A phenylalanine on a strand of this bacterial GCN5 family acetyltransferase offers a binder two things at once: a ring to lean against and a backbone to pair with. Around it lie more aromatic side chains, a helix and a loop with accessible backbone groups.

Target sequence: MEAFSPASADHSVSAVSRYPNAVVPAKVGTYSGPAKSGAGYFYDEVLEYRVWLHPEKGAKPLAGDKDYFAAFAQYESALKFSETTPGAEPPLALVRQIESINEPSPGVYEWTKEERITEWQVEWLLDSHREPDSISKFLSKHGSPGK

Starting minibinder, 94 residues: MSLEEVYREIREAERRIFEEKPEEVRVRVGGKEYVFDKEEQLNIALAQVGGDPDYILLLYEEDGEPRIKPIEISELEYFEATFEDGVERIDIRV

Folding the sequences together gives this model.
């Protein structure tokens, strides 16, 4: 159920404040470029926001037609850039997952304690931050870890 | 200047521009000076093409058009940013 307030419909509050800033601002832009696309459930930290740019879609070429990304500490900065720049995708979040849930096949859930860094759709961050009991609650609700 | 010092200067400049909202940002690159007011607000980002930071991107609007000015990090001699009296000054030598 949606808890949307009708009184603020024509002056919507930006969703930018609901997404965390990069946990270590000084490292933004220095994380390894290759990262697997999003996997599993729950994240621990947002490392940076990435805006991928495509010269074949009008972005300024930096090294021929190769795609590239710009990295940002705040979602608001990434969003503004992506919305004003030709050839830019909507922002992605680079996240650290210290512990998470994988779903290797439909309805089979596995608790993993292997740290990894993945690129997520930003909207996946909503209600997905891992708390101490997040994984146990998930497994109770959806069944036992798969074997 | 070490790459680590360059990254630190870039991140601090980006933080100040975002958080302090300077009245002006003045960027000097190769003897040319660019002046951005609060409404034109310059943004700075590190960009990767080859898996490590390759470029500093100066991100701004000119005559209603978005602009990207790339500066290749391998060609950079130094990057220095200072904030004083509401003005962020960035000096980039290549």
């Amino acid at each position: 159920m949606e808890a949307f307030s009708p009184a603020s419909a024509d002056h919507s509050v930006s969703a930018v404040s609901r997404y965390p800033n990069a946990v270590v601002p000084a490292k933004v832009g220095t994380y390894s470029g290759p990262a697997k696309s999003g996997a599993g459930y729950f994240y621990d930290e947002v490392l940076e926001y990435r805006v991928w740019l495509h010269p074949e879609k009008g972005a300024k070429p930096l090294a021929g037609d190769k795609d590239y990304f710009a990295a940002f500490a705040q979602y608001e900065s990434a969003l503004k850039f992506s919305e004003t720049t030709p050839g830019a995708e909507p922002p992605l979040a680079l996240v650290r997952q210290i512990e998470s849930i994988n779903e290797p096949s439909p309805g089979v859930y596995e608790w993993t304690k292997e740290e990894r860094i993945t690129e997520w759709q930003v909207e996946w961050l909503l209600d997905s931050h891992r708390e101490p009991d997040s994984i146990s609650k998930f497994l109770s609700k959806h069944g036992s870890p798969g074997k | 200047m070490s790459l680590e010092e360059v990254y630190r200067e870039i991140r601090e400049a980006e933080r100040r521009i975002f958080e302090e909202k300077p009245e002006e940002v003045r960027v000097r690159v190769g003897g040319k000076e660019y002046v951005f007011d609060k409404e034109e607000q310059l943004n700075i980002a590190l960009a990767q093409v080859g898996g490590d930071p390759d470029y500093i991107l100066l991100l701004y609007e000119e005559d209603g058009e978005p602009r990207i000015k790339p500066i290749e990090i391998s060609e950079l001699e130094y990057f220095e940013a200072t904030f004083e009296d509401g003005v962020e000054r960035i000096d980039i030598r290549v």

All structures and outcomes here are computed predictions, untested by experiment.

The binder's third strand pairs with the target's backbone, L46 with target A71 and Q48 with that phenylalanine, F69. Its first helix lies over target A26 and T30, while its fourth and fifth strands cover target L62 and F81. Each round edits the parent sequence, meaning the best design so far, and is compared with it.

## Round 1: R11Q and N43K

In the binder's first helix, R11 rests on target A26, while N43, on the third strand, grazes target F72 and S77. With glutamine and lysine in their places, predicted affinity rises, and both edits enter the parent sequence.

Q11 contacts target P25, A26 and V28 and hydrogen-bonds to the V28 backbone. K43 lies against target F72 and S77, bonding to the serine, and binder E40 gains a backbone hydrogen bond to target K80. Either edit could be helping through a closer fit.

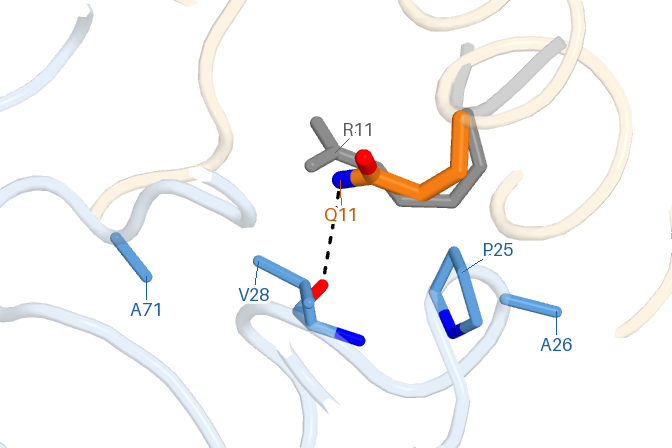
R11Q near target P25, A26, V28 and A71, with the old side chain gray, the new one orange and target residues blue. In every panel, a dashed line is a polar contact in that particular model; the text goes by what most predictions agree on, which may be fewer bonds.

## Round 2: P70Y

Tyrosine replaces P70, which sits on the fifth strand against target K60 and L62. The edit is predicted to strengthen binding and is carried forward.

Y70 keeps the same partners, but its ring may cover them better, and tyrosine generally suits a strand better than proline. Elsewhere, binder L57 meets target F81, I68 meets target T85, and E61 forms a salt bridge with target K80. The previous round's E40 bond disappears, as do the contacts of Q11 with target P25 and K43 with target F72.

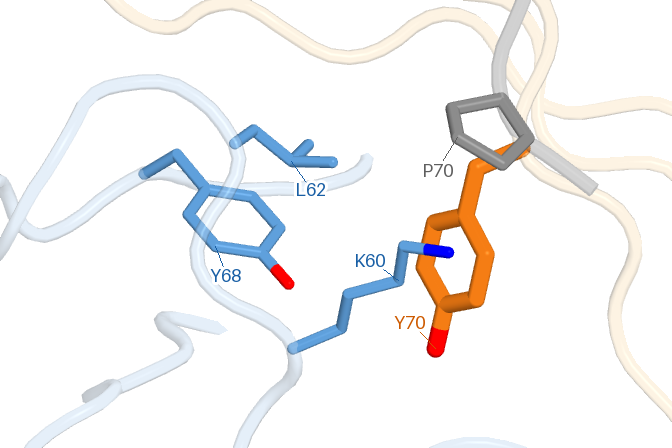
P70Y beside target K60, L62 and Y68.

## Round 3: Y55A and L57M

On the fourth strand, Y55 lies against target L62 and bonds to its backbone, and L57 touches target F81. Predicted affinity falls sharply when they become alanine and methionine.

M57 reaches target Y68, A70 and F81, but A55 hardly meets target L62 and makes no hydrogen bond. Losing the tyrosine is the likelier cause, though the edits are not tested separately.

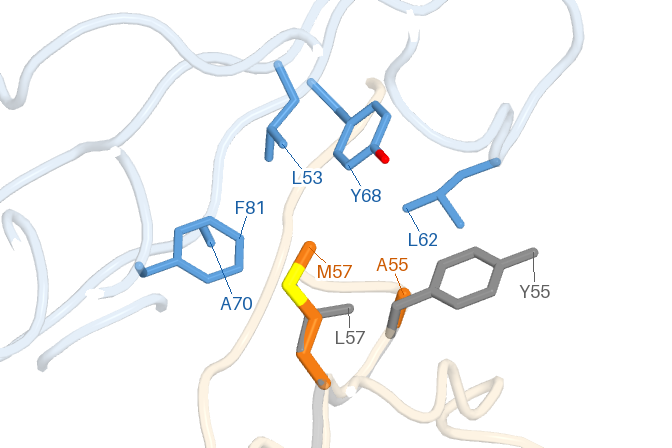
Y55A and L57M among target L53, L62, Y68, A70 and F81.

## Round 4: L59N

L59, a fourth-strand residue nestled against target F72 and F81, becomes asparagine. Predicted affinity holds about level, and the parent sequence stays.

N59 retains only target F81, which binder I68 now also touches. That compensation may explain why a polar residue is tolerated beside aromatic rings.

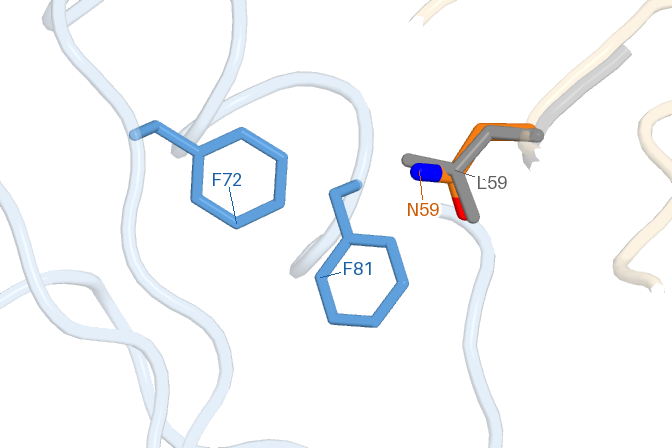
L59N with target F72 and F81.

## Round 5: D52E and L59N

The same replacement of the leucine on target F72 and F81 now accompanies an edit at D52, a binder loop residue with no lasting target contact. By the score, the variant roughly ties with the parent sequence and is not kept.

E52 finds no partner, and N59 behaves as before, so lengthening the acidic side chain appears to matter little.

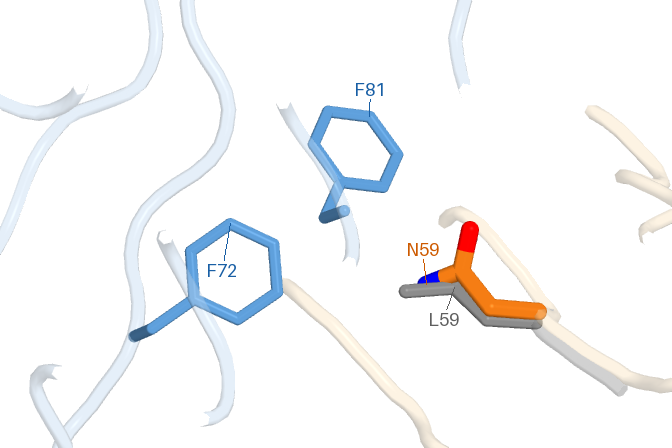
L59N in this variant, beside target F72 and F81.

## Round 6: Q48W and L59Y

Besides pairing with and leaning on target F69, binder Q48 hydrogen-bonds to the backbone of target G29, Y31 and G33. It becomes tryptophan, while L59, on target F72 and F81, becomes tyrosine. The pair is predicted to destabilize the complex severely.

The binder can no longer be placed reliably, leaving no new contacts to read. Tryptophan may be too bulky for the loop that holds the glutamine, but Y59 could contribute.

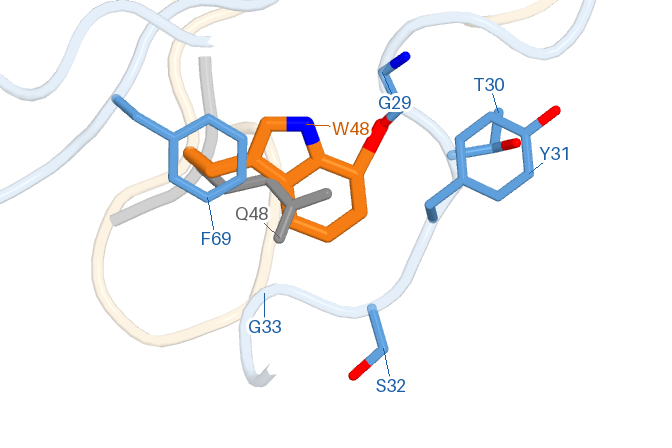
Q48W with target F69 and the loop from G29 to G33.

## Round 7: F18A and I44V

F18, in the first helix, rests on target Q74, whereas I44, on the third strand, has no steady target partner. Trimming them to alanine and valine gives a design far inferior by the score.

Neither new residue holds a target contact. The binder shifts, separating Q11 from target V28 and breaking the salt bridge between E61 and target K80. Removing this bulk may disturb how the helix sits on the target or on the binder's own sheet.

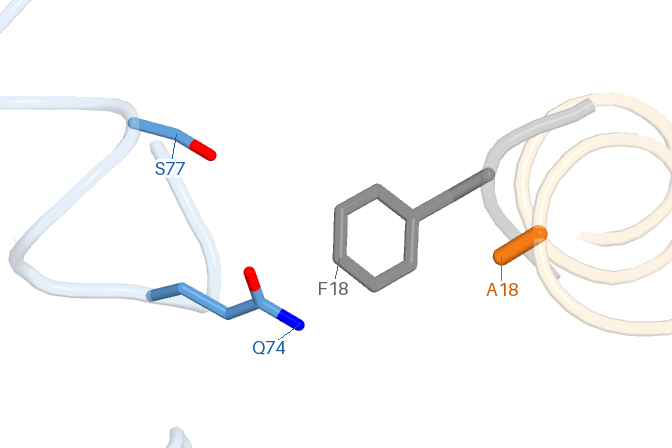
F18A near target Q74 and S77.

## Round 8: K43L

In the parent sequence, K43 now hydrogen-bonds to target Q74. Leucine leaves predicted affinity essentially unchanged, so lysine stays.

L43 settles against target S77, K80 and F81, while the binder loses its E61 salt bridge and the contact of L59 with target F72. Nonpolar packing plausibly offsets these losses.

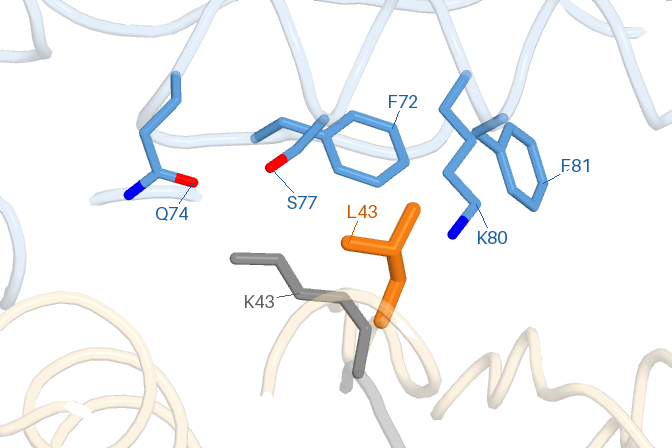
K43L among target F72, Q74, S77, K80 and F81.

## Round 9: A13V and Y70P

Helix residue A13, with no regular target contact, becomes valine, and Y70, on target K60 and L62, reverts to proline. This is predicted to weaken binding.

V13 gains no partner and P70 keeps the tyrosine's, but the helix contacts rearrange, with Q11 leaving target V28 and F18 leaving target Q74. Round 2 points to the proline as the likely cause.

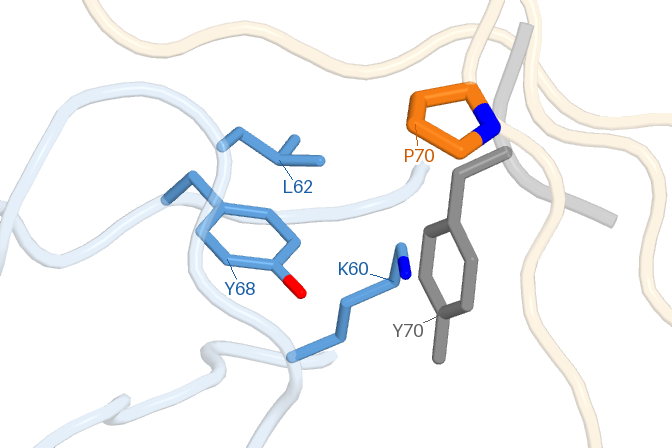
Y70P beside target K60, L62 and Y68.

## Round 10: Q11M

Methionine replaces Q11, which touches target A26 and V28 and bonds to the V28 backbone. The predicted stability of the complex hardly moves, and glutamine is retained.

M11 covers the same residues without the hydrogen bond, suggesting that a flexible side chain of about this size is enough.

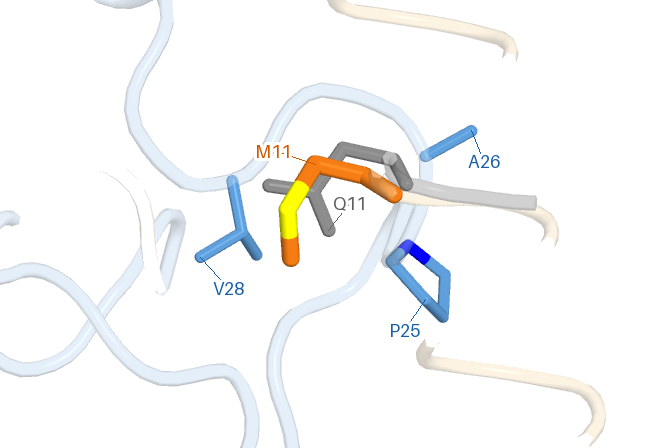
Q11M near target P25, A26 and V28.

## Round 11: G51R

G51, in the loop after the binder's third strand, only brushes target G33 in the parent sequence. With arginine there, predicted affinity falls steeply.

R51 makes equally little contact, while L59 leaves target F72 and the E61 salt bridge breaks. The local contacts do not explain so large a loss. Perhaps the loop needs a backbone shape that glycine adopts most easily.

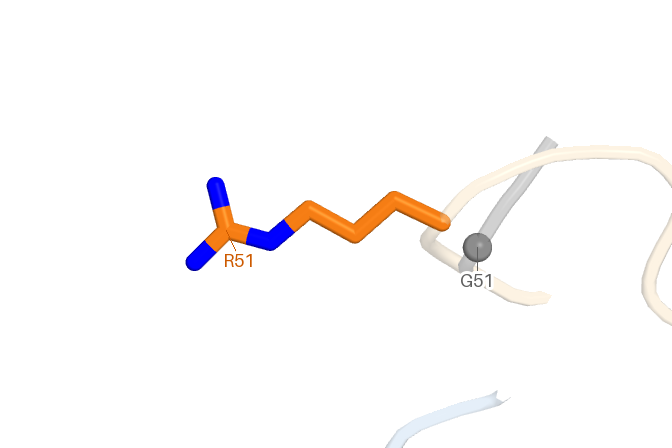
G51R, with no target residue near enough to draw.

## Round 12: L46F

L46 lies on target G29 and pairs with the backbone of target A71. A phenylalanine variant is comparable by the score and is not adopted.

F46 preserves both interactions, amid gains and losses elsewhere that include F18 leaving target Q74. The tolerance probably arises because strand pairing uses backbone atoms that both residues share.

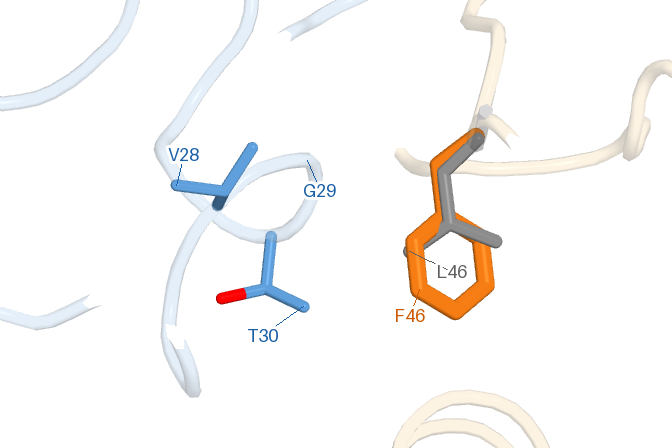
L46F beside target V28, G29 and T30.

## Round 13: L3K and P53Y

Helix residue L3, without a stable target contact, becomes lysine. Loop residue P53, which skims target G29 and T30, becomes tyrosine. The result is inferior by the score.

K3 stays unengaged, while Y53 presses on target G29 and T30 and bonds to the backbone of T30 and Y31. However, binder Q48 loses its bond to target G29, so the tyrosine may be competing for the same loop. An effect of K3 on the fold is also possible.

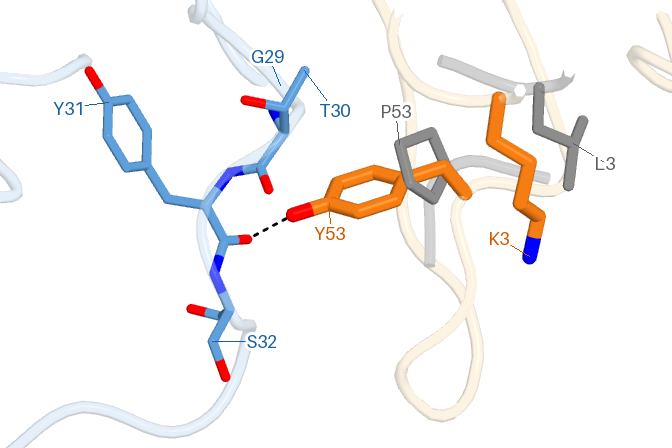
The P53Y and L3K edits, with target G29, T30, Y31 and S32.

## Round 14: Q48Y and Y55W

Tyrosine replaces Q48, which bonds to target G29, Y31 and G33, and tryptophan replaces Y55, which bonds to target L62. Together they are predicted to weaken binding greatly.

Y48 still pairs with target F69, but of its loop bonds only that to Y31 survives. W55 touches target L62 without bonding to it. Either loss could matter, since a larger ring cannot easily reproduce a directional hydrogen bond.

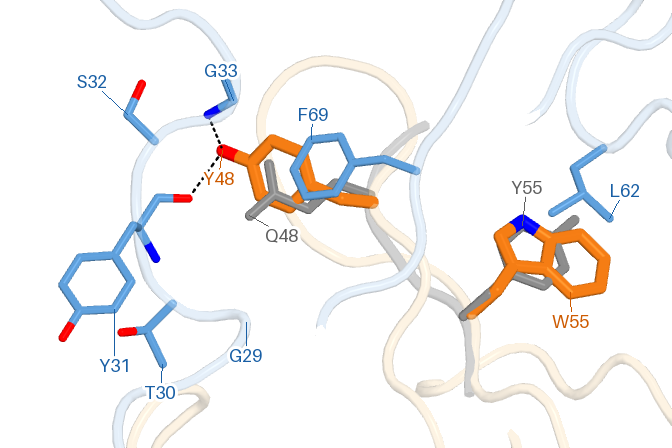
Q48Y and Y55W with target G29 through G33, L62 and F69.

## Round 15: V49Y and Y70K

Loop residue V49 sits against target L62 and Y68, and Y70 against target K60 and L62. Changing them to tyrosine and lysine sends predicted affinity far down.

No dependable binding arrangement emerges. Y49 might overfill the valine's space, or K70 might repel target K60.

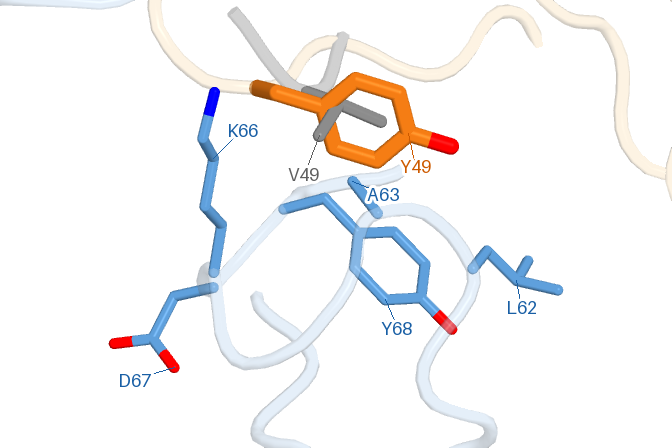
V49Y among target L62, A63, K66, D67 and Y68.

## Round 16: Q41R and Q48R

Arginine replaces both Q41, a loop residue just reaching target K80, and Q48, the partner of target G29, Y31, G33 and F69. The edits are predicted to destabilize the complex markedly.

R41 has no persistent contact. R48 keeps most of the glutamine's interactions but loses the bond to target G33. An amide both donates and accepts hydrogen bonds, whereas arginine's side chain only donates, which may suit this loop poorly. R41 could share the blame.

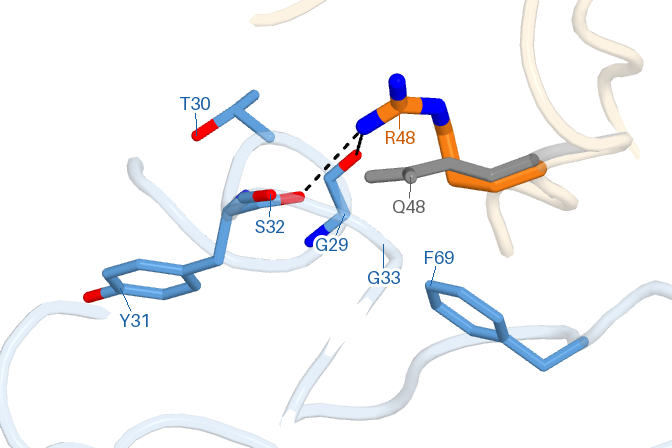
Q48R with target G29 through G33 and F69.

## Round 17: I68V

On the fifth strand, I68 contacts target T85. Shortening it to valine makes little difference to predicted affinity, and the parent sequence stands.

V68 lightly touches target F81, and binder V49 picks up target K66. The contact with target T85 therefore seems dispensable.

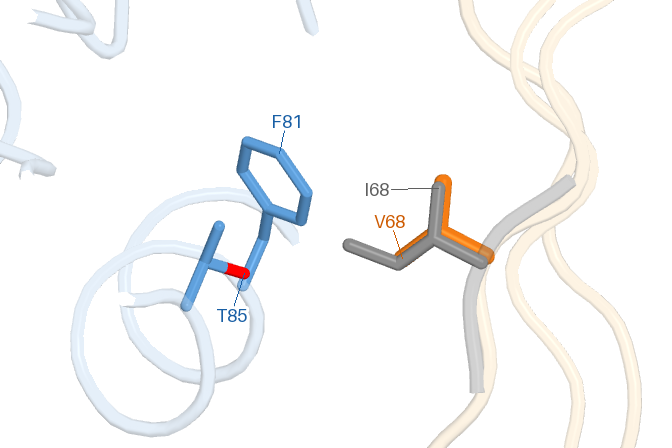
I68V near target F81 and T85.

## Round 18: A45F and A47R

On the third strand, A45 faces target F72 and A47 faces target A70. With phenylalanine and arginine in their places, the design is far inferior by the score.

The binder's position becomes uncertain. The alanines probably let the strands approach closely, and either large side chain could wedge them apart.

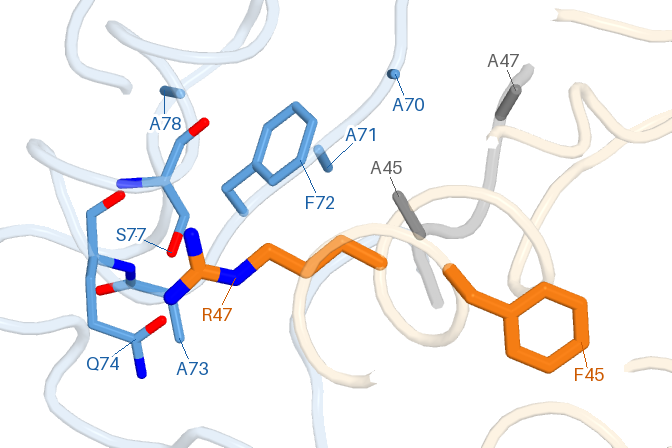
A45F and A47R laid onto the parent sequence's pose, with target A70 through Q74, S77 and A78.

## The resulting design

The best design is that of round 2, carrying R11Q, N43K and P70Y. It is far superior to the start by the score, and its interface is predicted with confidence.

Final sequence: MSLEEVYREIQEAERRIFEEKPEEVRVRVGGKEYVFDKEEQLKIALAQVGGDPDYILLLYEEDGEPRIKYIEISELEYFEATFEDGVERIDIRV

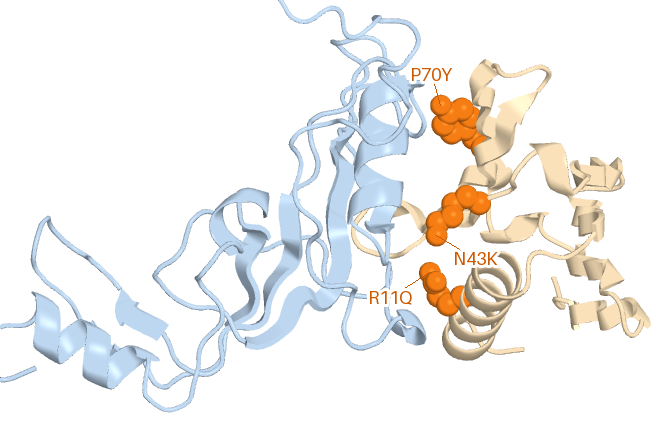
The whole final complex, with the target pale blue, the binder pale orange and side chains that differ from the start as orange spheres.

The predictions favor a binder strand paired with target F69 and A71, with small residues at binder positions 45 and 47 and glutamine at 48 to bond with the target loop from G29 to G33. Around target L62 they favor a compact V49, a hydrogen-bonding Y55 and tyrosine over proline at 70. Glycine is preferred at binder position 51, and F18 and I44 are best kept bulky. Of these preferences, only those at 51 and 70 rest on single edits, and the others are inferred from pairs.

The binder has more freedom elsewhere, accepting glutamine or methionine at 11, lysine or leucine at 43, leucine or phenylalanine at 46, leucine or asparagine at 59, and isoleucine or valine at 68. The predictions discourage enlarging positions 45, 47, 48, 49 and 51, or adding contacts with the target's loop at the expense of those that binder Q48 already makes.